User: The target is dynein light chain, from Bilateria.

Target sequence: MAETGDGKKEDADYKRLQSFPLIRHTDMPEEMRVETMELCVTACEKFASNNESAAKMIKESMDKKFGSSWHVVIGEGFGFEVTHEVRNLLYMFFGGSLAVCVWKCS

Starting minibinder: EKNYKGYTKIVFEEDDVKVYVYYKLIDGKSLEVYIFSNSDLHIVTIYYKYDGKKHRVKLTGPRPAFVLPDYSKDGNLEIESVEIEWEKLQ

This is the structural model for those sequences.
């Protein structure tokens, strides 16, 4: 095994930055994708351990910003199949154990 | 630990697959569905009529939570019906 040698002393800061949510699948345009991810992160951080409150905040924000009607699933990693408006679905992980799927369906 | 008082409980079981569904529909204003399973070898399908349109969500995995909270400021969007089905995989 080769050693890492130049890993530098940025471990803590880098790991904090790399703990940002991981988008697993989305068909959203880039600007919408970033905005949606940030909304989901904010809600999940604010309402840790309360998925109903997190989902409410996400849906309210998405309905206001991008029109109704948005739907949300939160859980510990899940498979899903939903019918959604093209370019209006995002599936992401937040931290090691929480998954969020948000989509618009009309 | 969450208290499910006021929720409807459904138990789906076949062989070694067990799925518990707790859901609550409040006056057409909000829907919460919590799914617990000991296996990924299942699908739970939620059919619901929301804002006059029929929707379908299929979920698998250990603990998905489908939540459609009361966000009624624009025209009183309502959930008119909910139907929950399951299928054991394999």
């Amino acid at each position: 095994m080769a050693e890492t040698g130049d890993g530098k002393k940025e471990d803590a800061d880098y790991k904090r930055l790399q703990s940002f949510p991981l988008i697993r699948h989305t068909d959203m345009p880039e600007e919408m994708r970033v905005e949606t991810m940030e909304l989901c992160v904010t809600a999940c951080e604010k309402f840790a351990s309360n998925n109903e409150s997190a989902a409410k905040m996400i849906k309210e924000s998405m309905d206001k910003k991008f029109g109704s009607s948005w739907h949300v699933v939160i859980g510990e990693g899940f498979g899903f199949e939903v019918t959604h408006e093209v370019r209006n679905l995002l599936y992401m992980f937040f931290g090691g154990s929480l998954a969020v799927c948000v989509w618009k369906c009309s | 630990e969450k208290n499910y008082k006021g929720y409807t409980k459904i138990v789906f079981e076949e062989d070694d697959v067990k799925v518990y569904v707790y859901y609550k529909l409040i006056d057409g204003k909000s829907l919460e569905v919590y799914i617990f399973s000991n296996s990924d070898l299942h699908i739970v399908t939620i059919y619901y009529k929301y804002d006059g349109k029929k929707h379908r969500v299929k979920l698998t995995g250990p603990r998905p939570a489908f939540v459609l909270p009361d966000y009624s400021k624009d025209g009183n969007l309502e959930i008119e019906s909910v139907e929950i089905e399951w299928e054991k995989l394999q």

All structures and binding effects here are computed rather than measured, so they may be mistaken.

The first candidate is Leu59→Gln + Pro64→Tyr + Tyr71→Ile. In the binder, Leu59 rests against target Phe80, Pro64 lies against target Phe78, and Tyr71 grazes target Lys59. Does this favour or disfavour binding?

Model: It strongly disfavours predicted binding, and no reliable bound structure emerges. Putting polar glutamine against an aromatic ring may be costly, but the three mutations cannot be judged separately.

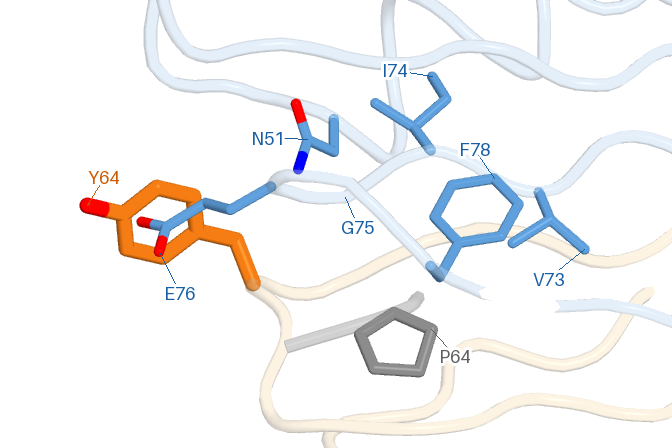
Pro64→Tyr overlaid on the parent pose near target Ile74, Glu76 and Phe78, with the old side chain gray, the new one orange and target residues blue. In every panel, a dashed line is a polar contact in that particular model; some don't hold up in repeat predictions, and the text doesn't count them.

User: Val67 sits against the target's helix at Glu52 and Ala55. My claim is that Val67→Glu binds better than the parent sequence, still the starting design. Agree or disagree?

Model: Disagree; it is predicted to bind far worse, with no trustworthy placement on the target. Glutamate probably suffers from replacing a small hydrophobic contact with a negative charge beside the target's acidic Glu52.

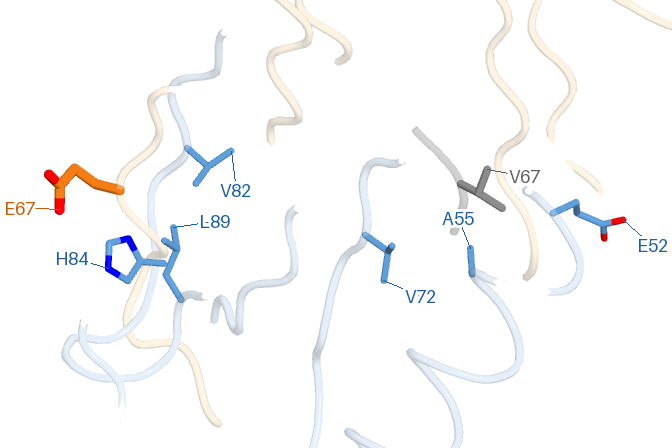
Val67→Glu overlaid on the parent pose near target Glu52, Ala55 and Val72.

User: Leu59→Arg changes only the leucine that meets target Phe80. Keep or toss?

Model: Toss; predicted binding falls sharply and the docking becomes uncertain. The target surface here is hydrophobic, so it likely cannot compensate for burying arginine's charge.

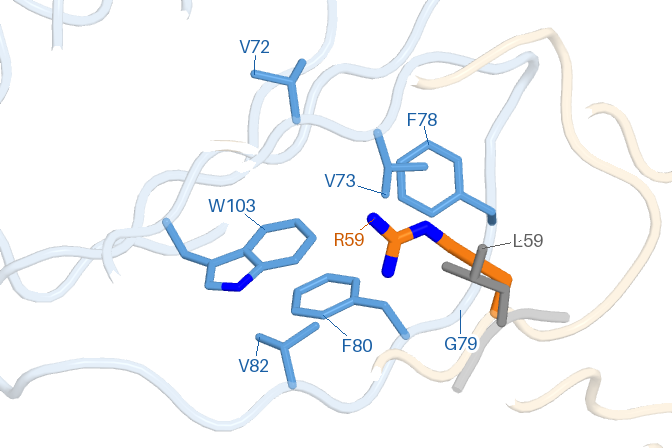
Leu59→Arg overlaid on the parent pose near target Val73, Phe78 and Phe80.

User: Tyr34 skims target Glu52, His55 leans on target Cys105, and Pro64 meets target Phe78. Does Tyr34→His + His55→Arg + Pro64→Asn make the binder less effective?

Model: Yes, much less effective in the prediction, which finds no convincing complex. Asparagine could loosen a loop that proline holds against the aromatic ring, though this candidate doesn't isolate that mutation.

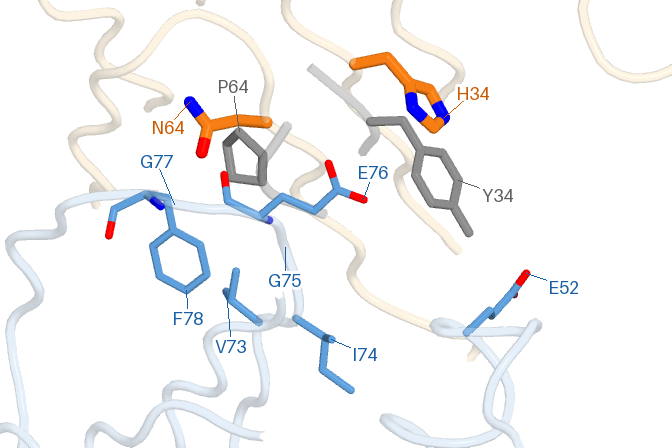
Pro64→Asn and Tyr34→His with target Glu52, Glu76 and Phe78.

User: I'm deciding whether to order Arg63→Asn + Leu68→Tyr + Lys73→Trp. Arg63 forms a salt bridge with target Glu76, Leu68 touches target His71, and Lys73 has no lasting partner. Better or worse than the parent sequence?

Model: Worse; expected binding drops steeply, and the binder has no dependable position. Removing the charge pair or crowding the interface with tyrosine could each contribute.

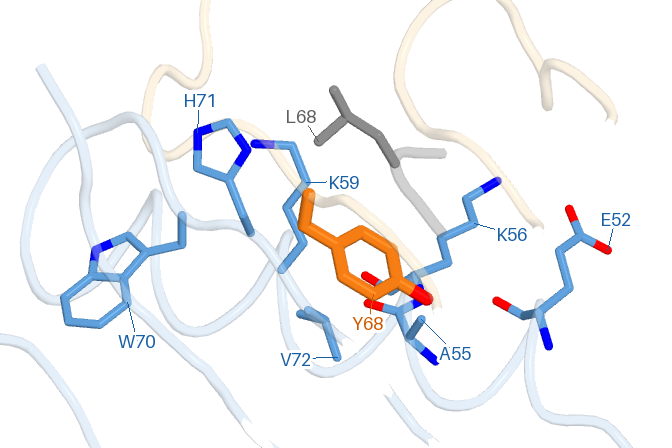
Leu68→Tyr overlaid on the parent pose near target Lys56, Lys59 and His71.

User: Comment on His55→Arg + Pro69→Ile + Asp70→Lys. His55 contacts target Cys105, while Pro69 rests on target Lys56 and Asp70 just brushes it.

Model: It strongly favours predicted binding and becomes the parent sequence. Arg55 lies against target Thr83 and Cys105 and hydrogen-bonds to the backbone of target Ser106. Ile69 meets target His71. Lys70 forms a salt bridge with target Glu60, leans on target Lys59, and hydrogen-bonds through its backbone to target Lys59 and His71. Binder Pro64 and Ser72 also gain backbone hydrogen bonds, to target Glu76 and Ser69 respectively.

Replacing proline may let the strand pair more regularly, and lysine complements a nearby acid, but the credit belongs to the set.

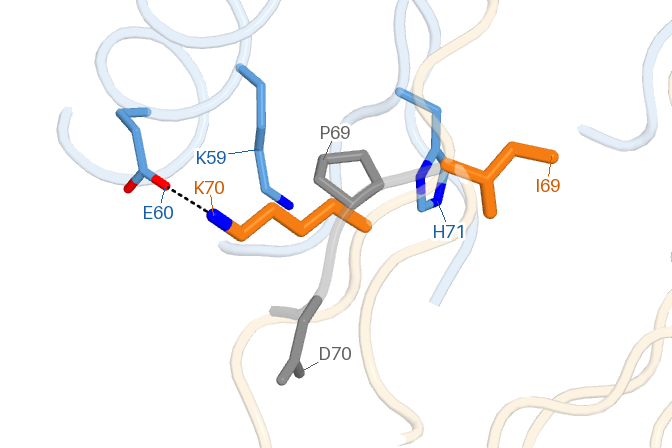
Asp70→Lys and Pro69→Ile with target Lys59, Glu60 and His71, the old binder overlaid on the new pose.

User: In this parent, Tyr34 hydrogen-bonds to target Glu52, Val57 nestles against target Val82 and Trp103, and Lys70 has those links to target Lys59, Glu60 and His71. I claim Tyr34→Gln + Val57→Glu + Lys70→Gly binds better. Agree?

Model: Disagree; modelled binding is far worse, without a credible bound arrangement. Glutamate brings charge to a hydrophobic patch, and glycine removes the salt bridge while making the strand more flexible. Either might explain the loss.

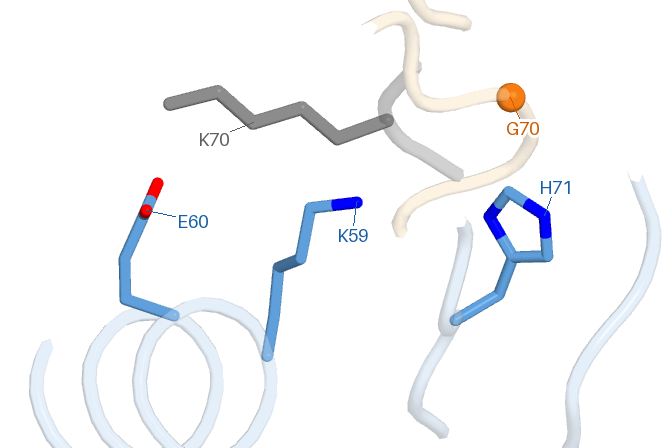
Lys70→Gly overlaid on the parent pose near target Lys59, Glu60 and His71.

User: Glu32 pairs with target Lys56, Tyr50 touches target Ser106, and Val67 now sits against target Val73. Keep or toss Glu32→Ala + Tyr50→Gln + Val67→Phe?

Model: Toss; computed binding worsens greatly, and no clear docking remains. Alanine cannot make the salt bridge, and phenylalanine may be too large for valine's space. Their individual effects are unknown.

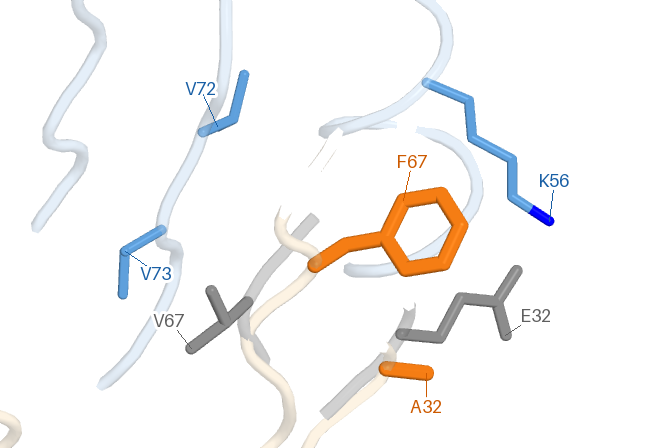
Val67→Phe and Glu32→Ala overlaid on the parent pose near target Lys56, Val72 and Val73.

User: Does Lys58→Tyr + Leu68→Val + Tyr71→Trp weaken the binder? Lys58 pairs backbones with target Glu81. Leu68 does so with target Val72 and now lies against target Ala55, Lys56 and Lys59. Tyr71 touches target Ser69, His71, Cys105 and Ser106, hydrogen-bonding to the Cys105 backbone.

Model: Yes, it is predicted to be much weaker, and the complex is unresolved. Valine may not reach the helix as leucine does, and tryptophan lacks tyrosine's hydroxyl, but no single cause can be assigned.

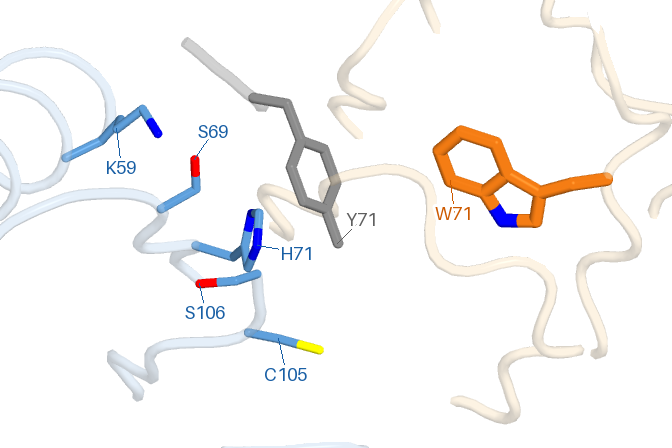
Tyr71→Trp overlaid on the parent pose near target Ser69, His71, Cys105 and Ser106.

User: Should I order Tyr34→His alone? The tyrosine lies against target Glu52 and hydrogen-bonds to it. Is binding better or worse?

Model: Better; predicted binding improves, and this becomes the parent sequence. His34 only grazes target Glu52, binder Glu32 now sits near that same acid, and binder Ser72 loses its hydrogen bond to target Ser69. These contacts don't explain the gain. The mutation also appeared in the earlier triple with Pro64→Asn, so a poor combination need not condemn each member.

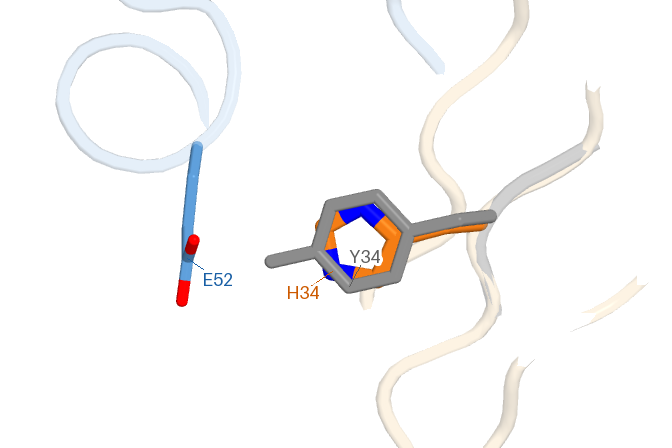
Tyr34→His beside target Glu52.

User: Leu59 now fits among target Val73, Phe78 and Phe80. Does Leu59→Phe favour or disfavour binding?

Model: It disfavours predicted binding. Phe59 keeps target Val73 and Phe78 but loses Phe80, and binder Pro64 loses both its packing and its backbone hydrogen bond with target Glu76. Shape apparently matters as well as hydrophobicity: the rigid ring may fit less neatly and disturb the adjoining loop.

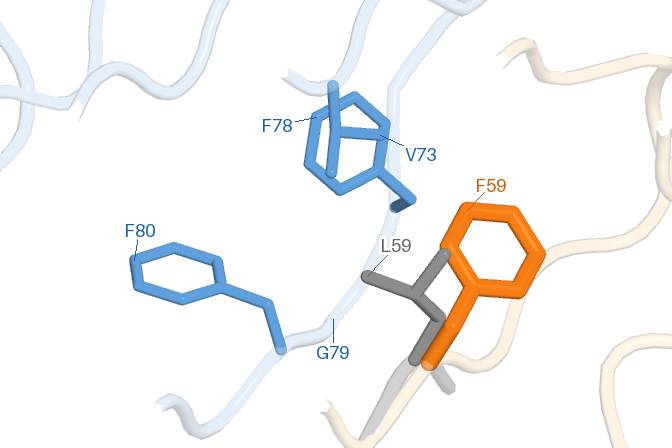
Leu59→Phe with target Val73, Phe78, Gly79 and Phe80.

User: Take the same leucine, with the same three hydrophobic partners. I claim Leu59→Glu beats the parent sequence. Agree or disagree?

Model: Disagree; it is expected to bind far worse. Glu59 leaves all three and touches target Thr83 instead. Binder Pro64 no longer rests on target Glu76, and binder Lys70 loses its salt bridge to target Glu60. Together with the arginine result, this suggests the patch tolerates neither charge.

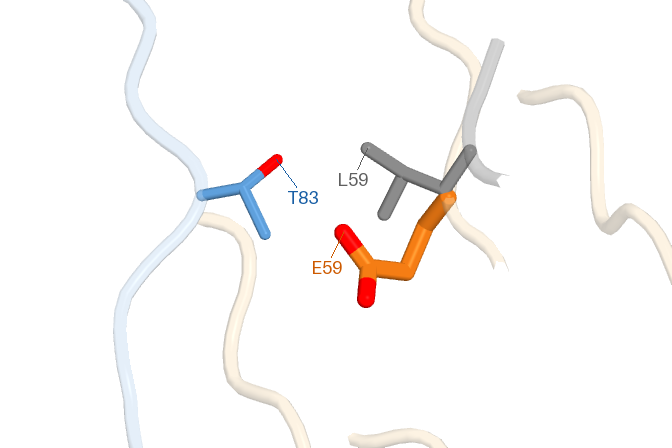
Leu59→Glu with target Thr83, the old binder overlaid on the new pose.

User: Ala65 lightly touches target Val73, Ile74 and Gly75. Leu68 lies along target Ala55, Lys56 and Lys59, and Ile69 meets target His71. Keep or toss Ala65→Val + Leu68→Glu + Ile69→Leu?

Model: Toss; predicted binding deteriorates badly, leaving no reliable pose. Although glutamate might seem suited to two lysines, leucine probably covers their hydrocarbon stems and the alanine, which an acid would do poorly. The other two mutations may also contribute.

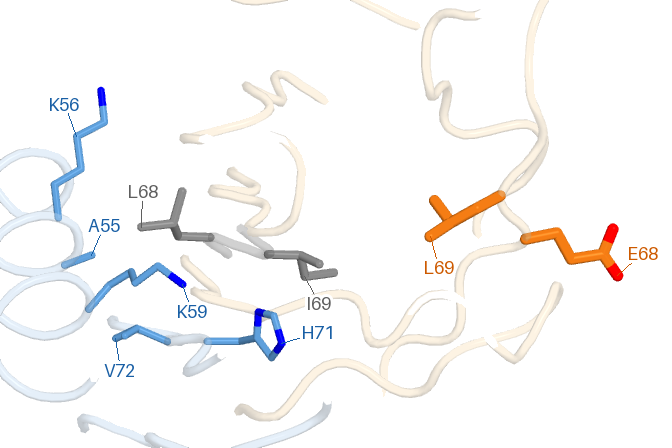
Leu68→Glu and Ile69→Leu overlaid on the parent pose near target Ala55, Lys56, Lys59 and His71.

User: Does Val57→Lys + Leu68→His + Tyr71→Ser make the binder less effective? Val57 contacts target Val82 and Trp103, Leu68 holds that same stretch of helix, and Tyr71 touches target Ser69, His71 and Ser106 while hydrogen-bonding to the target's Cys105 backbone.

Model: Yes, far less effective as modelled, with the binder's placement in doubt. Two hydrophobic side chains become polar or charged and a large ring disappears, so several contacts probably suffer at once.

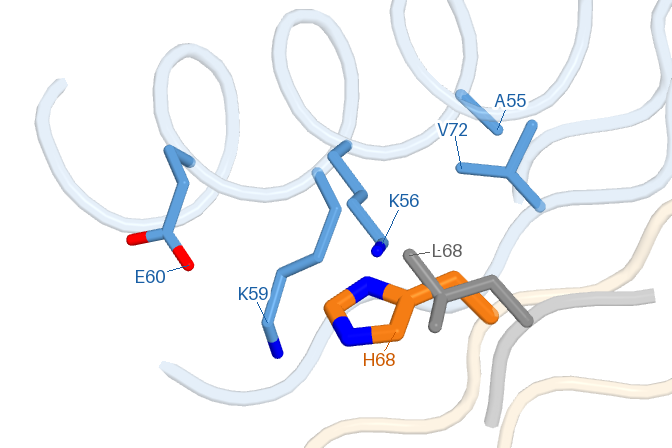
Leu68→His overlaid on the parent pose near target Ala55, Lys56 and Lys59.

User: I'm considering ordering Arg56→Tyr. Arg56 forms a salt bridge with target Glu81, and its backbone hydrogen-bonds to target Thr83. Better or worse?

Model: Neither; predicted binding is about the same, so the parent sequence keeps arginine. Tyr56 hydrogen-bonds to target Glu81, lies against target Glu81 and Val82, and preserves the backbone links to Thr83. Binder Ser72 regains its bond to target Ser69. A hydrogen bond plus ring packing seems able to replace the salt bridge.

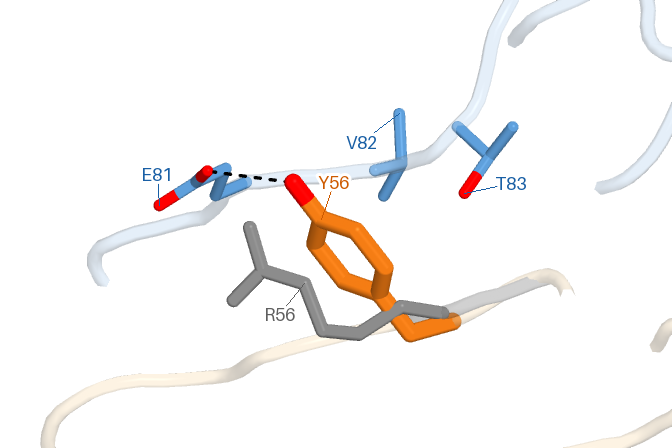
Arg56→Tyr with target Glu81, Val82 and Thr83.

User: Comment on Arg56→Phe, replacing that same arginine beside target Glu81 and Thr83.

Model: It strongly disfavours computed binding, and no convincing complex forms. Phenylalanine differs from tyrosine only in lacking the hydroxyl, which suggests this position needs a side chain able to donate a hydrogen bond to target Glu81.

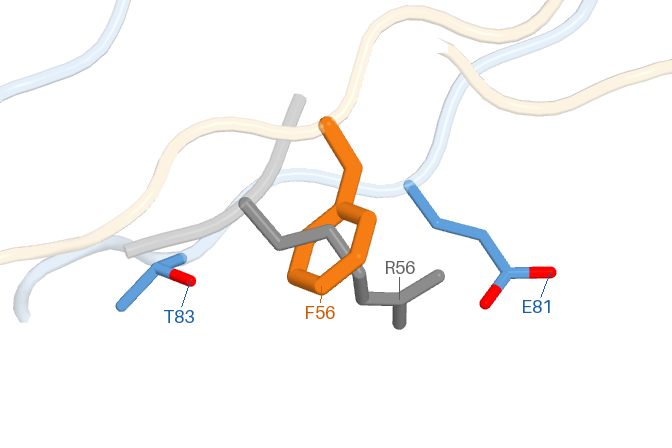
Arg56→Phe overlaid on the parent pose near target Glu81 and Thr83.

User: Leu68 sits against target Ala55, Lys56 and Lys59 and pairs backbones with target Val72. I claim Leu68→Tyr alone binds better than the parent sequence. Agree?

Model: Disagree; the prediction is far worse, with no dependable docking. Tyrosine is probably too bulky for the space beside the helix. A preference for leucine's size and nonpolar character also fits the valine, glutamate and histidine candidates, although those carry other mutations.

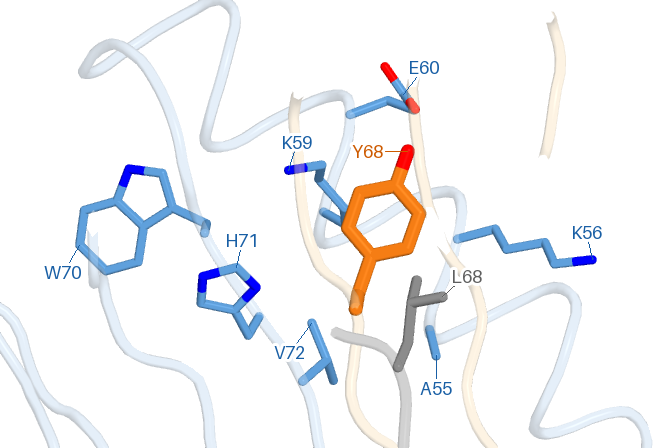
Leu68→Tyr overlaid on the parent pose near target Ala55, Lys56, Lys59 and Val72.

User: Arg55 lies against target Thr83 and Cys105 and hydrogen-bonds to the backbone of target Ser106. Keep or toss Arg55→Gly?

Model: Toss; predicted binding worsens greatly. The binder adopts a different pose, with Gly55 pairing backbones with target His84. Losing the long side chain likely removes an anchor at the target's C-terminal end, and glycine may also loosen the strand.

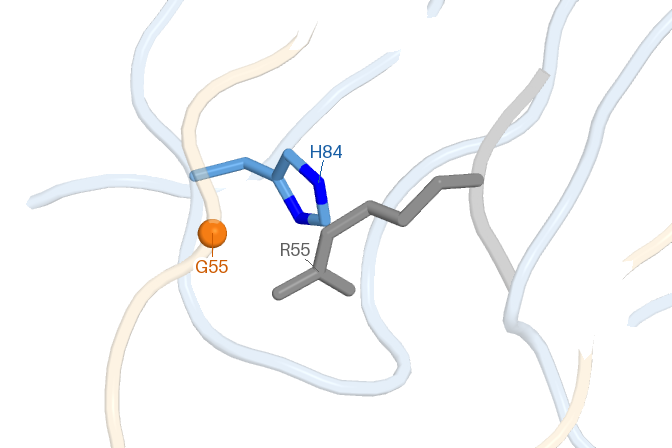
Arg55→Gly with target His84, the old binder overlaid on the new pose.

User: Which design comes out best overall, and what does this target want?

Model: The best carries Tyr34→His + His55→Arg + Pro69→Ile + Asp70→Lys. It is predicted to bind far better than the start, with a confidently modelled interface.

Final sequence: EKNYKGYTKIVFEEDDVKVYVYYKLIDGKSLEVHIFSNSDLHIVTIYYKYDGKKRRVKLTGPRPAFVLIKYSKDGNLEIESVEIEWEKLQ

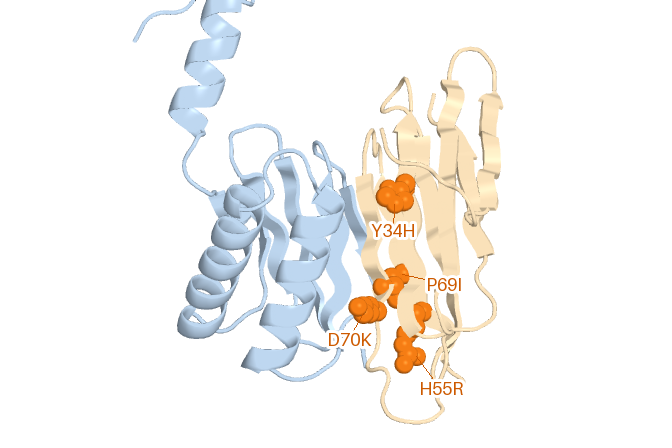
The whole final complex, with the target pale blue, the binder pale orange and side chains that differ from the start as orange spheres.

The predictions favour two binder strands that pair with the target's backbone. In one, binder Arg56, Lys58 and Thr60 bond to target Thr83, Glu81 and Gly79. In the other, binder Phe66 and Leu68 bond to target Ile74 and Val72, with binder Pro64 in the preceding loop bonding to target Glu76.

The hydrophobic contacts favour moderately sized aliphatic side chains, most clearly binder Leu59 against target Val73, Phe78 and Phe80, and binder Leu68 against the target helix. Binder Val57 on target Val82 and Trp103, and binder Val67 on target Val73, fit that pattern with less direct evidence.

Around these, the predictions favour arginine at binder position 55, reaching target Ser106, and a hydrogen-bond donor such as arginine or tyrosine at 56, facing target Glu81. Histidine is preferred to tyrosine at 34, for unclear reasons. Binder Ile69 by target His71 and binder Lys70 by target Glu60 are supported only as part of a group, and binder Tyr71, by the target's C-terminus, is never varied alone.

The changes to avoid, by these predictions, are charge at binder position 59, an acid at 67, aromatic bulk at 59 or 68, phenylalanine at 56 and glycine at 55.